# Fitting a Minibinder to a Streptomyces ANTAR Protein

A tryptophan on a loop is the most distinctive residue of this site on an ANTAR domain-containing protein from an unclassified Streptomyces. A second tryptophan lies on the preceding helix, and a 74-residue minibinder rests against both. All structures here are computed models, and the binding outcomes are predicted from them rather than measured.

Target sequence: MTDEDFPDDKVAALQEEVAALQEEVDQLRQAVISHAVIDQAIGVLIAVRGLRSDEGWNVLREVSQHTNIKVREIARHVLWWAHSGWLLPEIRPKLHAAVVNARRARREAEAAFRQDDRADGSGQPAGRGSPR

Starting binder: PSKRERRRAFVKLMYDFSRKIGKAMKAGDKKRAEELIEEAVEEGRRKYGFTDEEAEKMRRWLLEVLEFFERRRQ

Co-folded model of the target and the binder:
Amino acid sequence: MTDEDFPDDKVAALQEEVAALQEEVDQLRQAVISHAVIDQAIGVLIAVRGLRSDEGWNVLREVSQHTNIKVREIARHVLWWAHSGWLLPEIRPKLHAAVVNARRARREAEAAFRQDDRADGSGQPAGRGSPR
Amino acid sequence: PSKRERRRAFVKLMYDFSRKIGKAMKAGDKKRAEELIEEAVEEGRRKYGFTDEEAEKMRRWLLEVLEFFERRRQ
Repeated sequence: MTDEDFPDDKVAALQEEVAALQEEVDQLRQAVISHAVIDQAIGVLIAVRGLRSDEGWNVLREVSQHTNIKVREIARHVLWWAHSGWLLPEIRPKLHAAVVNARRARREAEAAFRQDDRADGSGQPAGRGSPR
Repeated sequence: PSKRERRRAFVKLMYDFSRKIGKAMKAGDKKRAEELIEEAVEEGRRKYGFTDEEAEKMRRWLLEVLEFFERRRQ
């Protein structure tokens, strides 16, 4: 029996598999850490600006798009702002605008829902409760 | 370094150094906070090749951070 027939090739293959799995675990850990920062920033926006959870995400994404700063970095600056009260001047006006836009979209959606609910009844005019 | 790479470094350095400046100001160490402004600008120039415009913008905004914390201590 030679060394080539011994399980050294199988050990090397297992070592490669372990390294690949360790890299995958590291990549997943970094993704979890990145999402935690973003979730914390959404929490700040909910608490400070009265936004809904989905609105907080959309605000961060909108600011990221208009500043060309990654969402994770926007989130870090938002957290620093929550702690300190100071916000990077490049982010400050875009954050304000994004919050205003989110509130406007909510009001429009709520108005559309009330109109749709009132018009419910397959083309019946407003005043569906008239024969009461 | 590319313009995109310098911008990414700028945003990150602003985050890192505003936290350091805030800590120094809370400890009452304004001299240290002023040194941190120059350290940030020097790191930007040396490590990332900041233009004079980028370096001056960073100095101006970190000074704004220092002054913000100074007002809060009074």

The binder meets the target's tryptophans, W86 and W80, through helices 1 and 3. Each mutant is built from the running best, initially the starting design. Residues belong to the binder unless marked as the target's.

## 1. Mutant K12R/F69S/R72Y

By the model's reckoning, K12R/F69S/R72Y is a much weaker binder than the running best. F69, on helix 3, originally lies against target W80 and S84, a surface serine may be too small to cover. The mutant has no reliable bound structure, however, and the three effects cannot be separated.

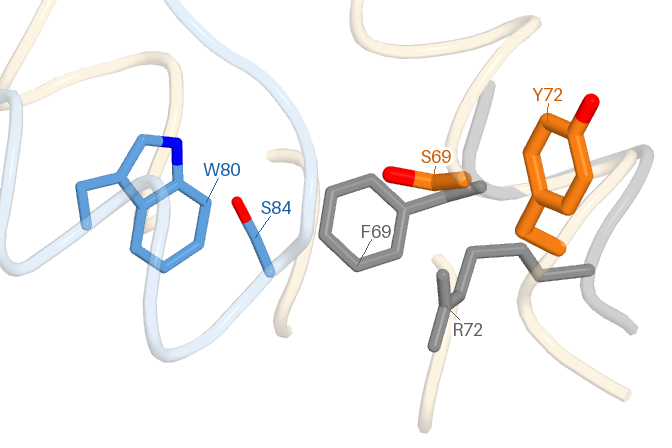
F69S and R72Y overlaid on the earlier pose, with old side chains gray, new ones orange, and target W80 and S84 blue. Throughout, dashed lines are the polar contacts of just the one model drawn; the text goes by what most predictions agree on, which may be fewer bonds.

## 2. Mutant W61E/F68R/F69L

After W61E/F68R/F69L, predicted binding deteriorates sharply. Helix 3 gives up three rings: W61 against target L88, P89 and E90, F68 against target S84 to W86, and F69 against target W80 and S84. Losing so much aromatic surface is a plausible cause, though the new contacts are uncertain.

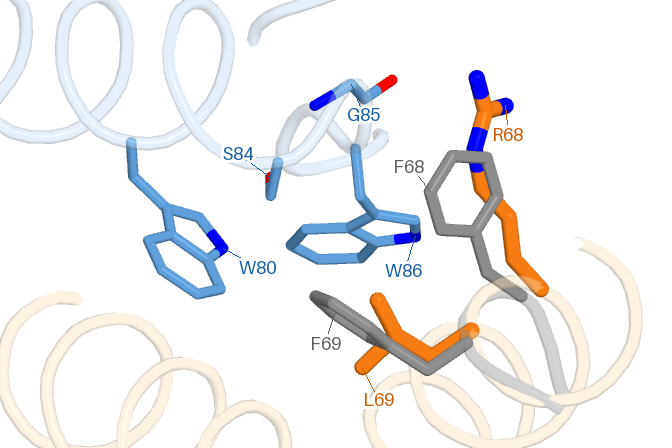
F68R and F69L on the earlier pose, beside target W80, S84, G85 and W86.

## 3. Mutant R8Y/R19F/E64Y

Following R8Y/R19F/E64Y, the modelled complex is far less stable. Replacing R8 removes a positive charge near target K70, which might help. But R19 had rested on target W80, and tyrosine cannot reproduce E64's salt bridge to target R92. No dependable pose shows which edit matters.

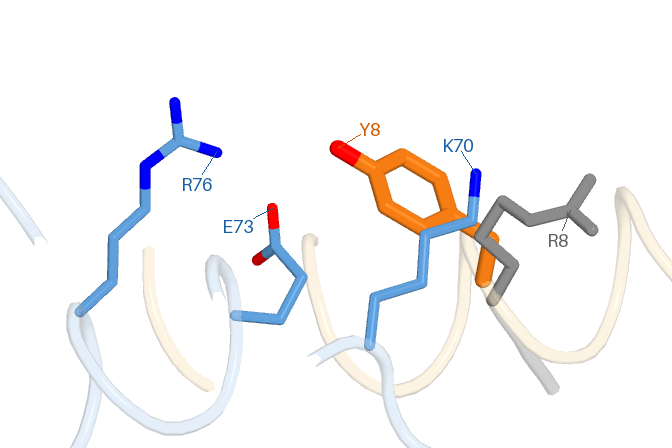
R8Y on the earlier pose, near target K70, E73 and R76.

## 4. Mutant V11I/K26R/W61E

V11I/K26R/W61E is predicted to reduce affinity greatly. The binder shifts, with E61 forming a hydrogen bond to target W86 and a salt bridge to target R92. Position 11 leaves target I69 and H77 for L88, while positions 7 and 26 lose hydrogen bonds to target T67 and H83, respectively. The new contacts apparently fail to repay those lost.

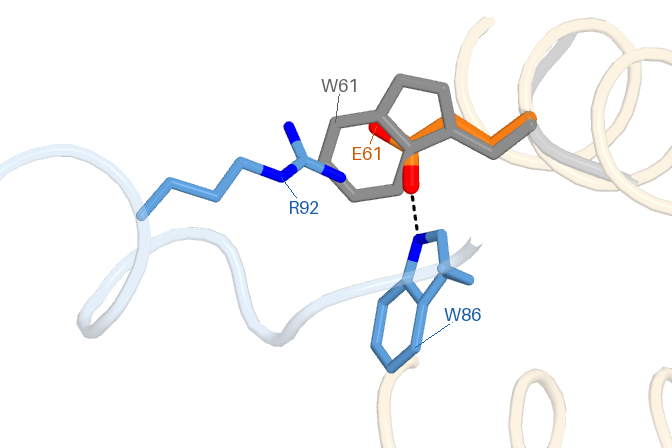
W61E with target W86 and R92, the old binder overlaid on the new pose.

## 5. Mutant R7G/V11L/K26P

The model rates R7G/V11L/K26P a far weaker binder and cannot place it reliably. Glycine has no side chain to replace R7's hydrogen bond to the target's T67 backbone or its salt bridge to target E90. Glycine and proline also tend to destabilize helices, so helix 1 itself may suffer.

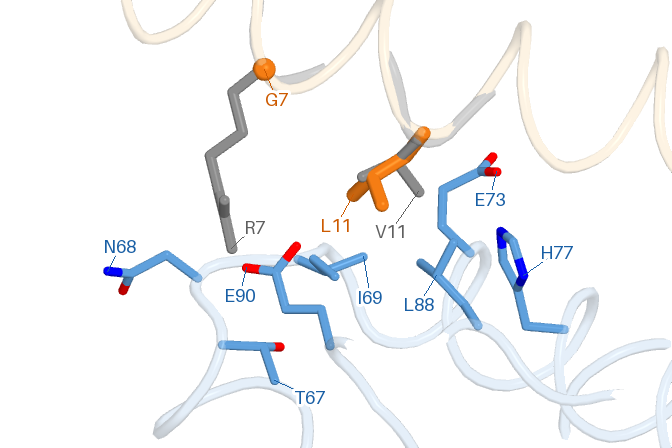
V11L and R7G on the earlier pose, near target T67, I69, H77 and E90.

## 6. Mutant R8E/R19E/F69G

Computed binding after R8E/R19E/F69G falls steeply, leaving the pose unresolved. Glutamate at 8 could in principle attract target K70. However, R19 and F69 both originally touch target W80, and a shorter acid and a glycine probably leave that ring less covered.

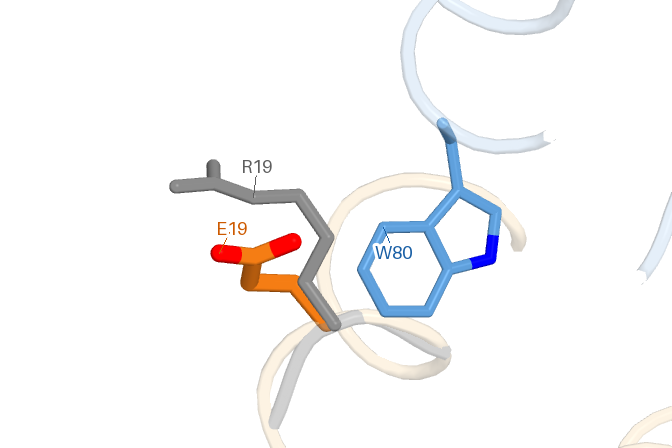
R19E on the earlier pose, beside target W80.

## 7. Mutant R7N/F68Y/R72Y

With R7N/F68Y/R72Y, the complex is expected to be much less stable. Neutral asparagine cannot keep R7's salt bridge to target E90, and both tyrosines replace residues near target S84, where they might crowd. Without a trustworthy pose, either explanation remains tentative.

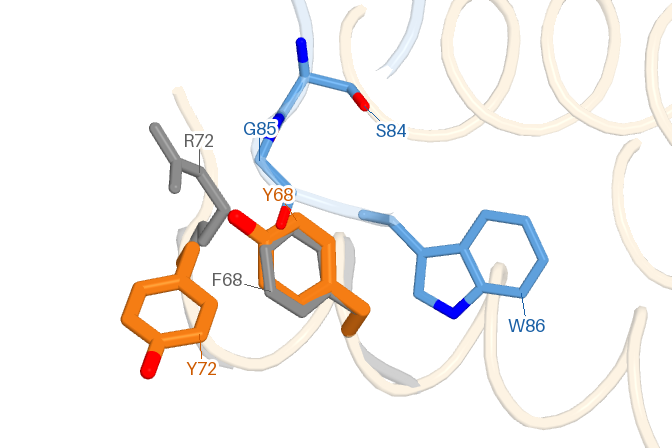
F68Y and R72Y on the earlier pose, beside target S84, G85 and W86.

## 8. Mutant R7P/M14F/K26R

R7P/M14F/K26R, compared with the running best, is predicted to cut affinity severely, and its placement is uncertain. Flexible M14 fits against target W86 and L88, where a rigid ring may not. Proline also removes R7's polar contacts and could distort helix 1.

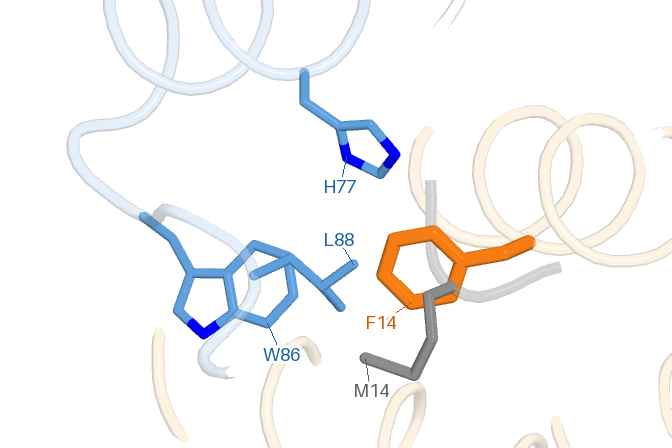
M14F with target H77, W86 and L88.

## 9. Mutant R7I/V11A/Y15I

By the model's estimate, R7I/V11A/Y15I binds far more weakly, with no well-defined pose. All three helix 1 side chains shrink. Alanine probably offers target I69 less than V11 does, and isoleucine lacks the broad ring that Y15 lays against target R76, H77 and W80.

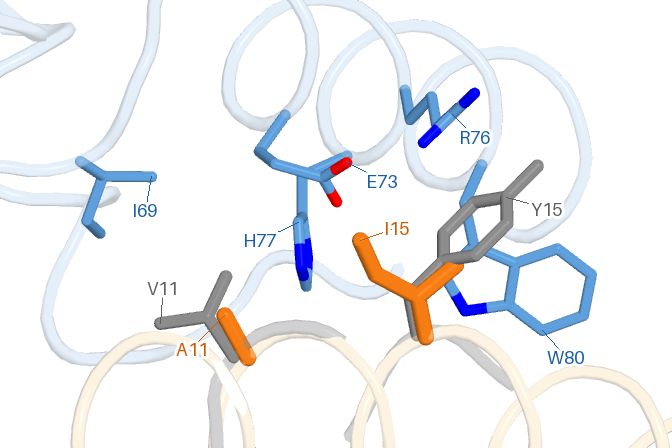
Y15I and V11A on the earlier pose, near target I69, R76, H77 and W80.

## 10. Mutant F68H

After F68H, predicted binding improves. Like phenylalanine, histidine rests against target G85 and W86, but it adds a hydrogen bond to the target's S84 backbone. Nearby on helix 3, E64 gains one to target W86. A compact polar ring seems to suit a loop that offers both aromatic surface and backbone partners. F68H is carried forward.

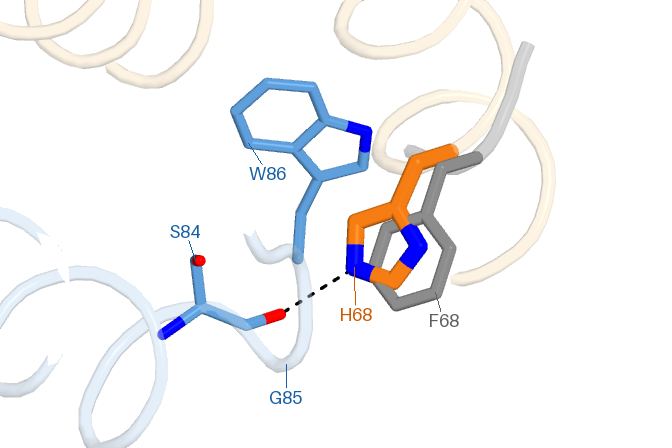
F68H with target S84, G85 and W86.

## 11. Mutant V11I/Y15W/R72T

Following V11I/Y15W/R72T, the computed complex is far less stable than that of the running best. V11, against target I69, and Y15, against target R76, H77 and W80, both grow. They may overfill the interface, although the new contacts cannot be established.

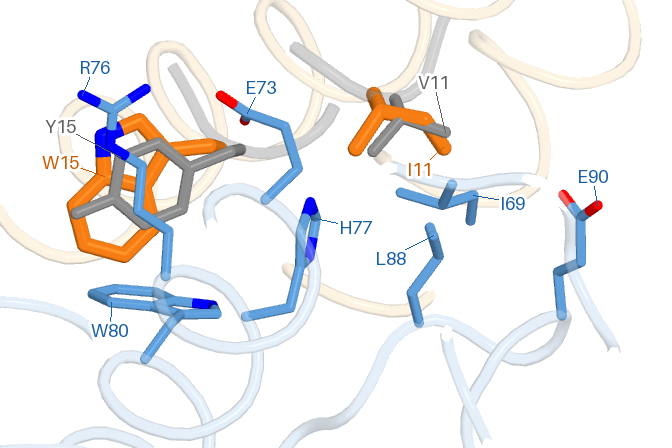
V11I and Y15W near target I69, R76, H77 and W80.

## 12. Mutant E64D

E64D is predicted to lower affinity greatly. E64 reaches from helix 3 to target R92 and W86, whereas D64 makes no consistent contact. Aspartate keeps the charge but is one methylene shorter, so reach appears to matter here.

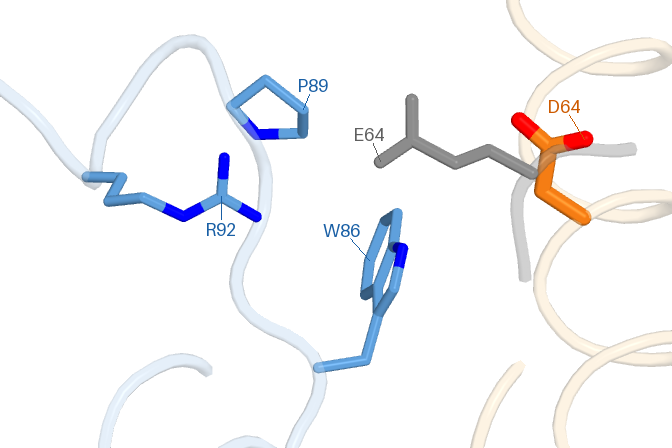
E64D with target W86, P89 and R92.

## 13. Mutant R7W/R19K/W61E

By the model's reckoning, R7W/R19K/W61E is a stronger binder than the running best. W7 keeps the hydrogen bond to the target's T67 backbone and trades a salt bridge for packing against target I69 and E90. An indole can supply both a hydrogen-bond donor and a broad nonpolar face. K19 still rests on target W80, while E61 touches target P89 but lies near the like charge of target E90.

Elsewhere, V11 gains packing with target H77 and S18 with target W86, while E64 loses its hydrogen bond to that tryptophan. No single edit can take the credit, and all three are carried forward.

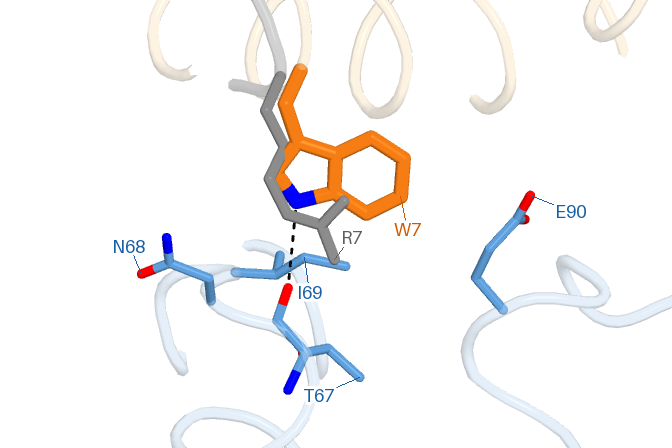
R7W with target T67, N68, I69 and E90.

## 14. Mutant M14Q

Modelled binding after M14Q deteriorates sharply. From helix 1, glutamine still touches target W86 and L88, although S18 loses contact with target W86. The likely cost is placing a polar amide against surfaces better matched by nonpolar methionine.

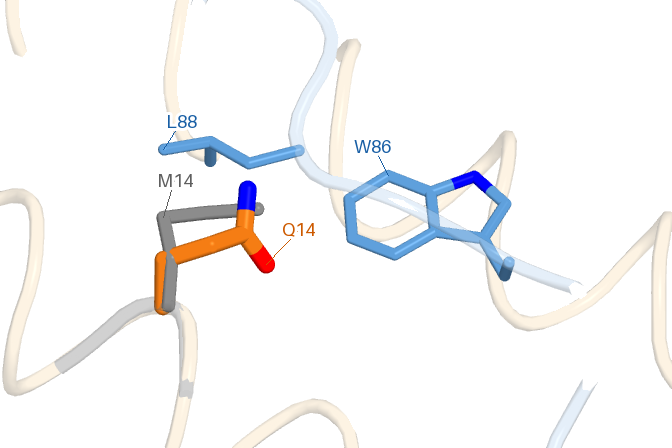
M14Q with target W86 and L88.

## 15. Mutant E61L

With E61L, the complex is predicted to be much less stable, and no reliable pose emerges. Leucine removes the like charge near target E90 and might seem a good partner for target P89. The contacts do not explain this result.

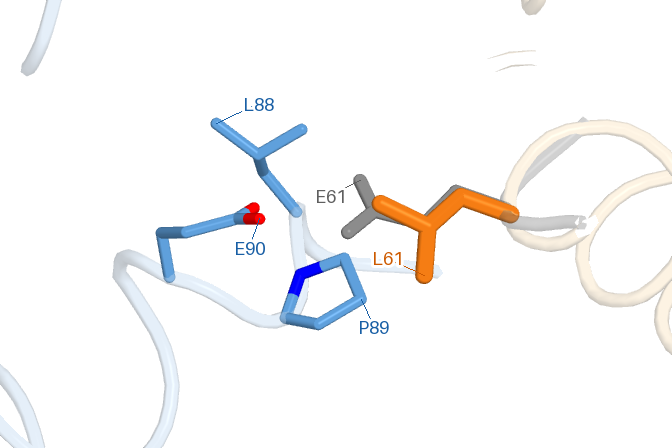
E61L on the earlier pose, beside target L88, P89 and E90.

## 16. Mutant Y15L/K19F/R72H

Y15L/K19F/R72H is expected to reduce affinity greatly. In the running best, Y15 and K19 both touch target W80, and loop residue R72 hydrogen-bonds to the target's S84 backbone. Losing Y15's ring or R72's reach could contribute, but the mutant's geometry is too uncertain to tell.

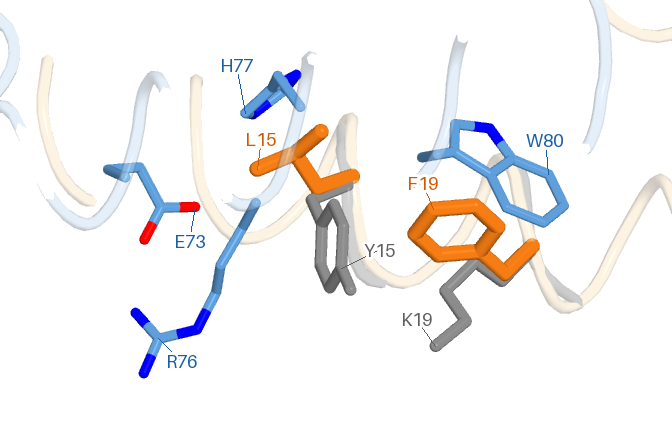
Y15L and K19F on the earlier pose, near target E73, R76, H77 and W80.

## 17. Mutant K19Y/H68F/F69L

The model makes K19Y/H68F/F69L a much weaker binder, with no convincing placement. Phenylalanine cannot form H68's hydrogen bond to the target's S84 backbone, and the other edits alter two partners of target W80. Both changes may contribute.

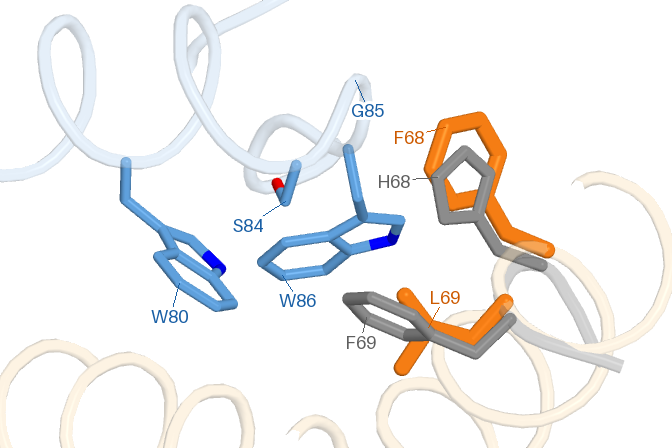
H68F and F69L on the earlier pose, beside target W80, S84, G85 and W86.

## 18. Mutant E64H

After E64H, predicted binding falls steeply and the pose becomes uncertain. Mostly neutral histidine cannot replace E64's salt bridge to target R92. Together with E64D, this suggests that the position needs both charge and length.

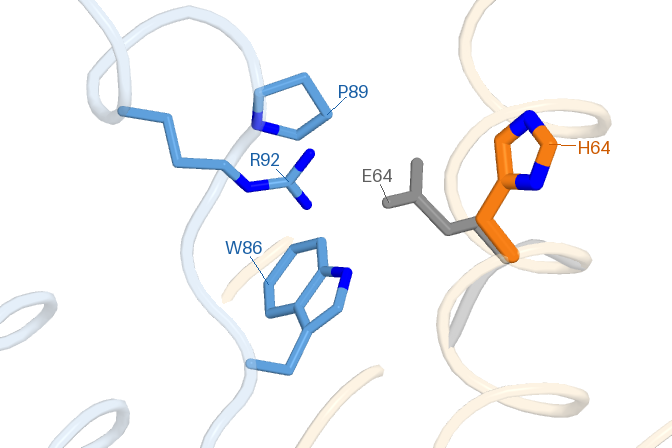
E64H on the earlier pose, beside target W86, P89 and R92.

## What the target wants from a binder

The best design overall is mutant 13, which carries R7W/R19K/W61E/F68H and is predicted to bind far better than the start, with a confidently modelled interface.

Final binder: PSKRERWRAFVKLMYDFSKKIGKAMKAGDKKRAEELIEEAVEEGRRKYGFTDEEAEKMRRELLEVLEHFERRRQ

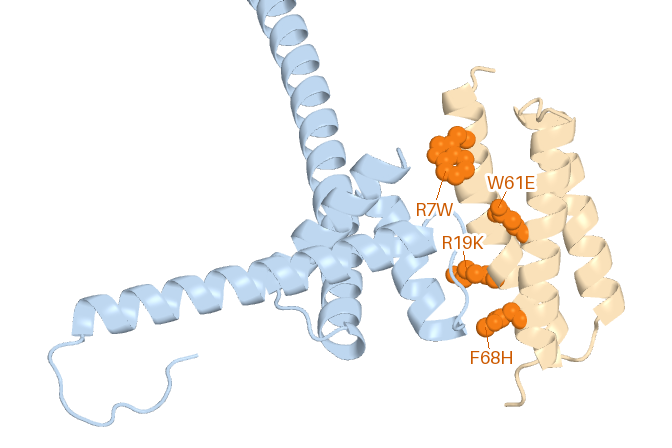
The final complex, with the target pale blue, the binder pale orange, and side chains changed from the start as orange spheres.

The clearest evidence comes from single edits around the target's W86 loop. The predictions favor nonpolar methionine at 14 against target W86 and L88, glutamate at 64 to reach target R92, and histidine at 68 to bond with the target's S84 backbone. They also prefer glutamate to leucine at 61, for unclear reasons.

Combined edits give less certain guidance. The favored design has tryptophan at 7 and compact valine at 11 against target I69, and surrounds target W80 with the rings of Y15 and F69, the long chain of K19 and a hydrogen bond from S18. The predictions argue against an amide at 14, a shorter or neutral side chain at 64 and, more tentatively, proline or glycine in the contact helices and loss of the rings beside target W80.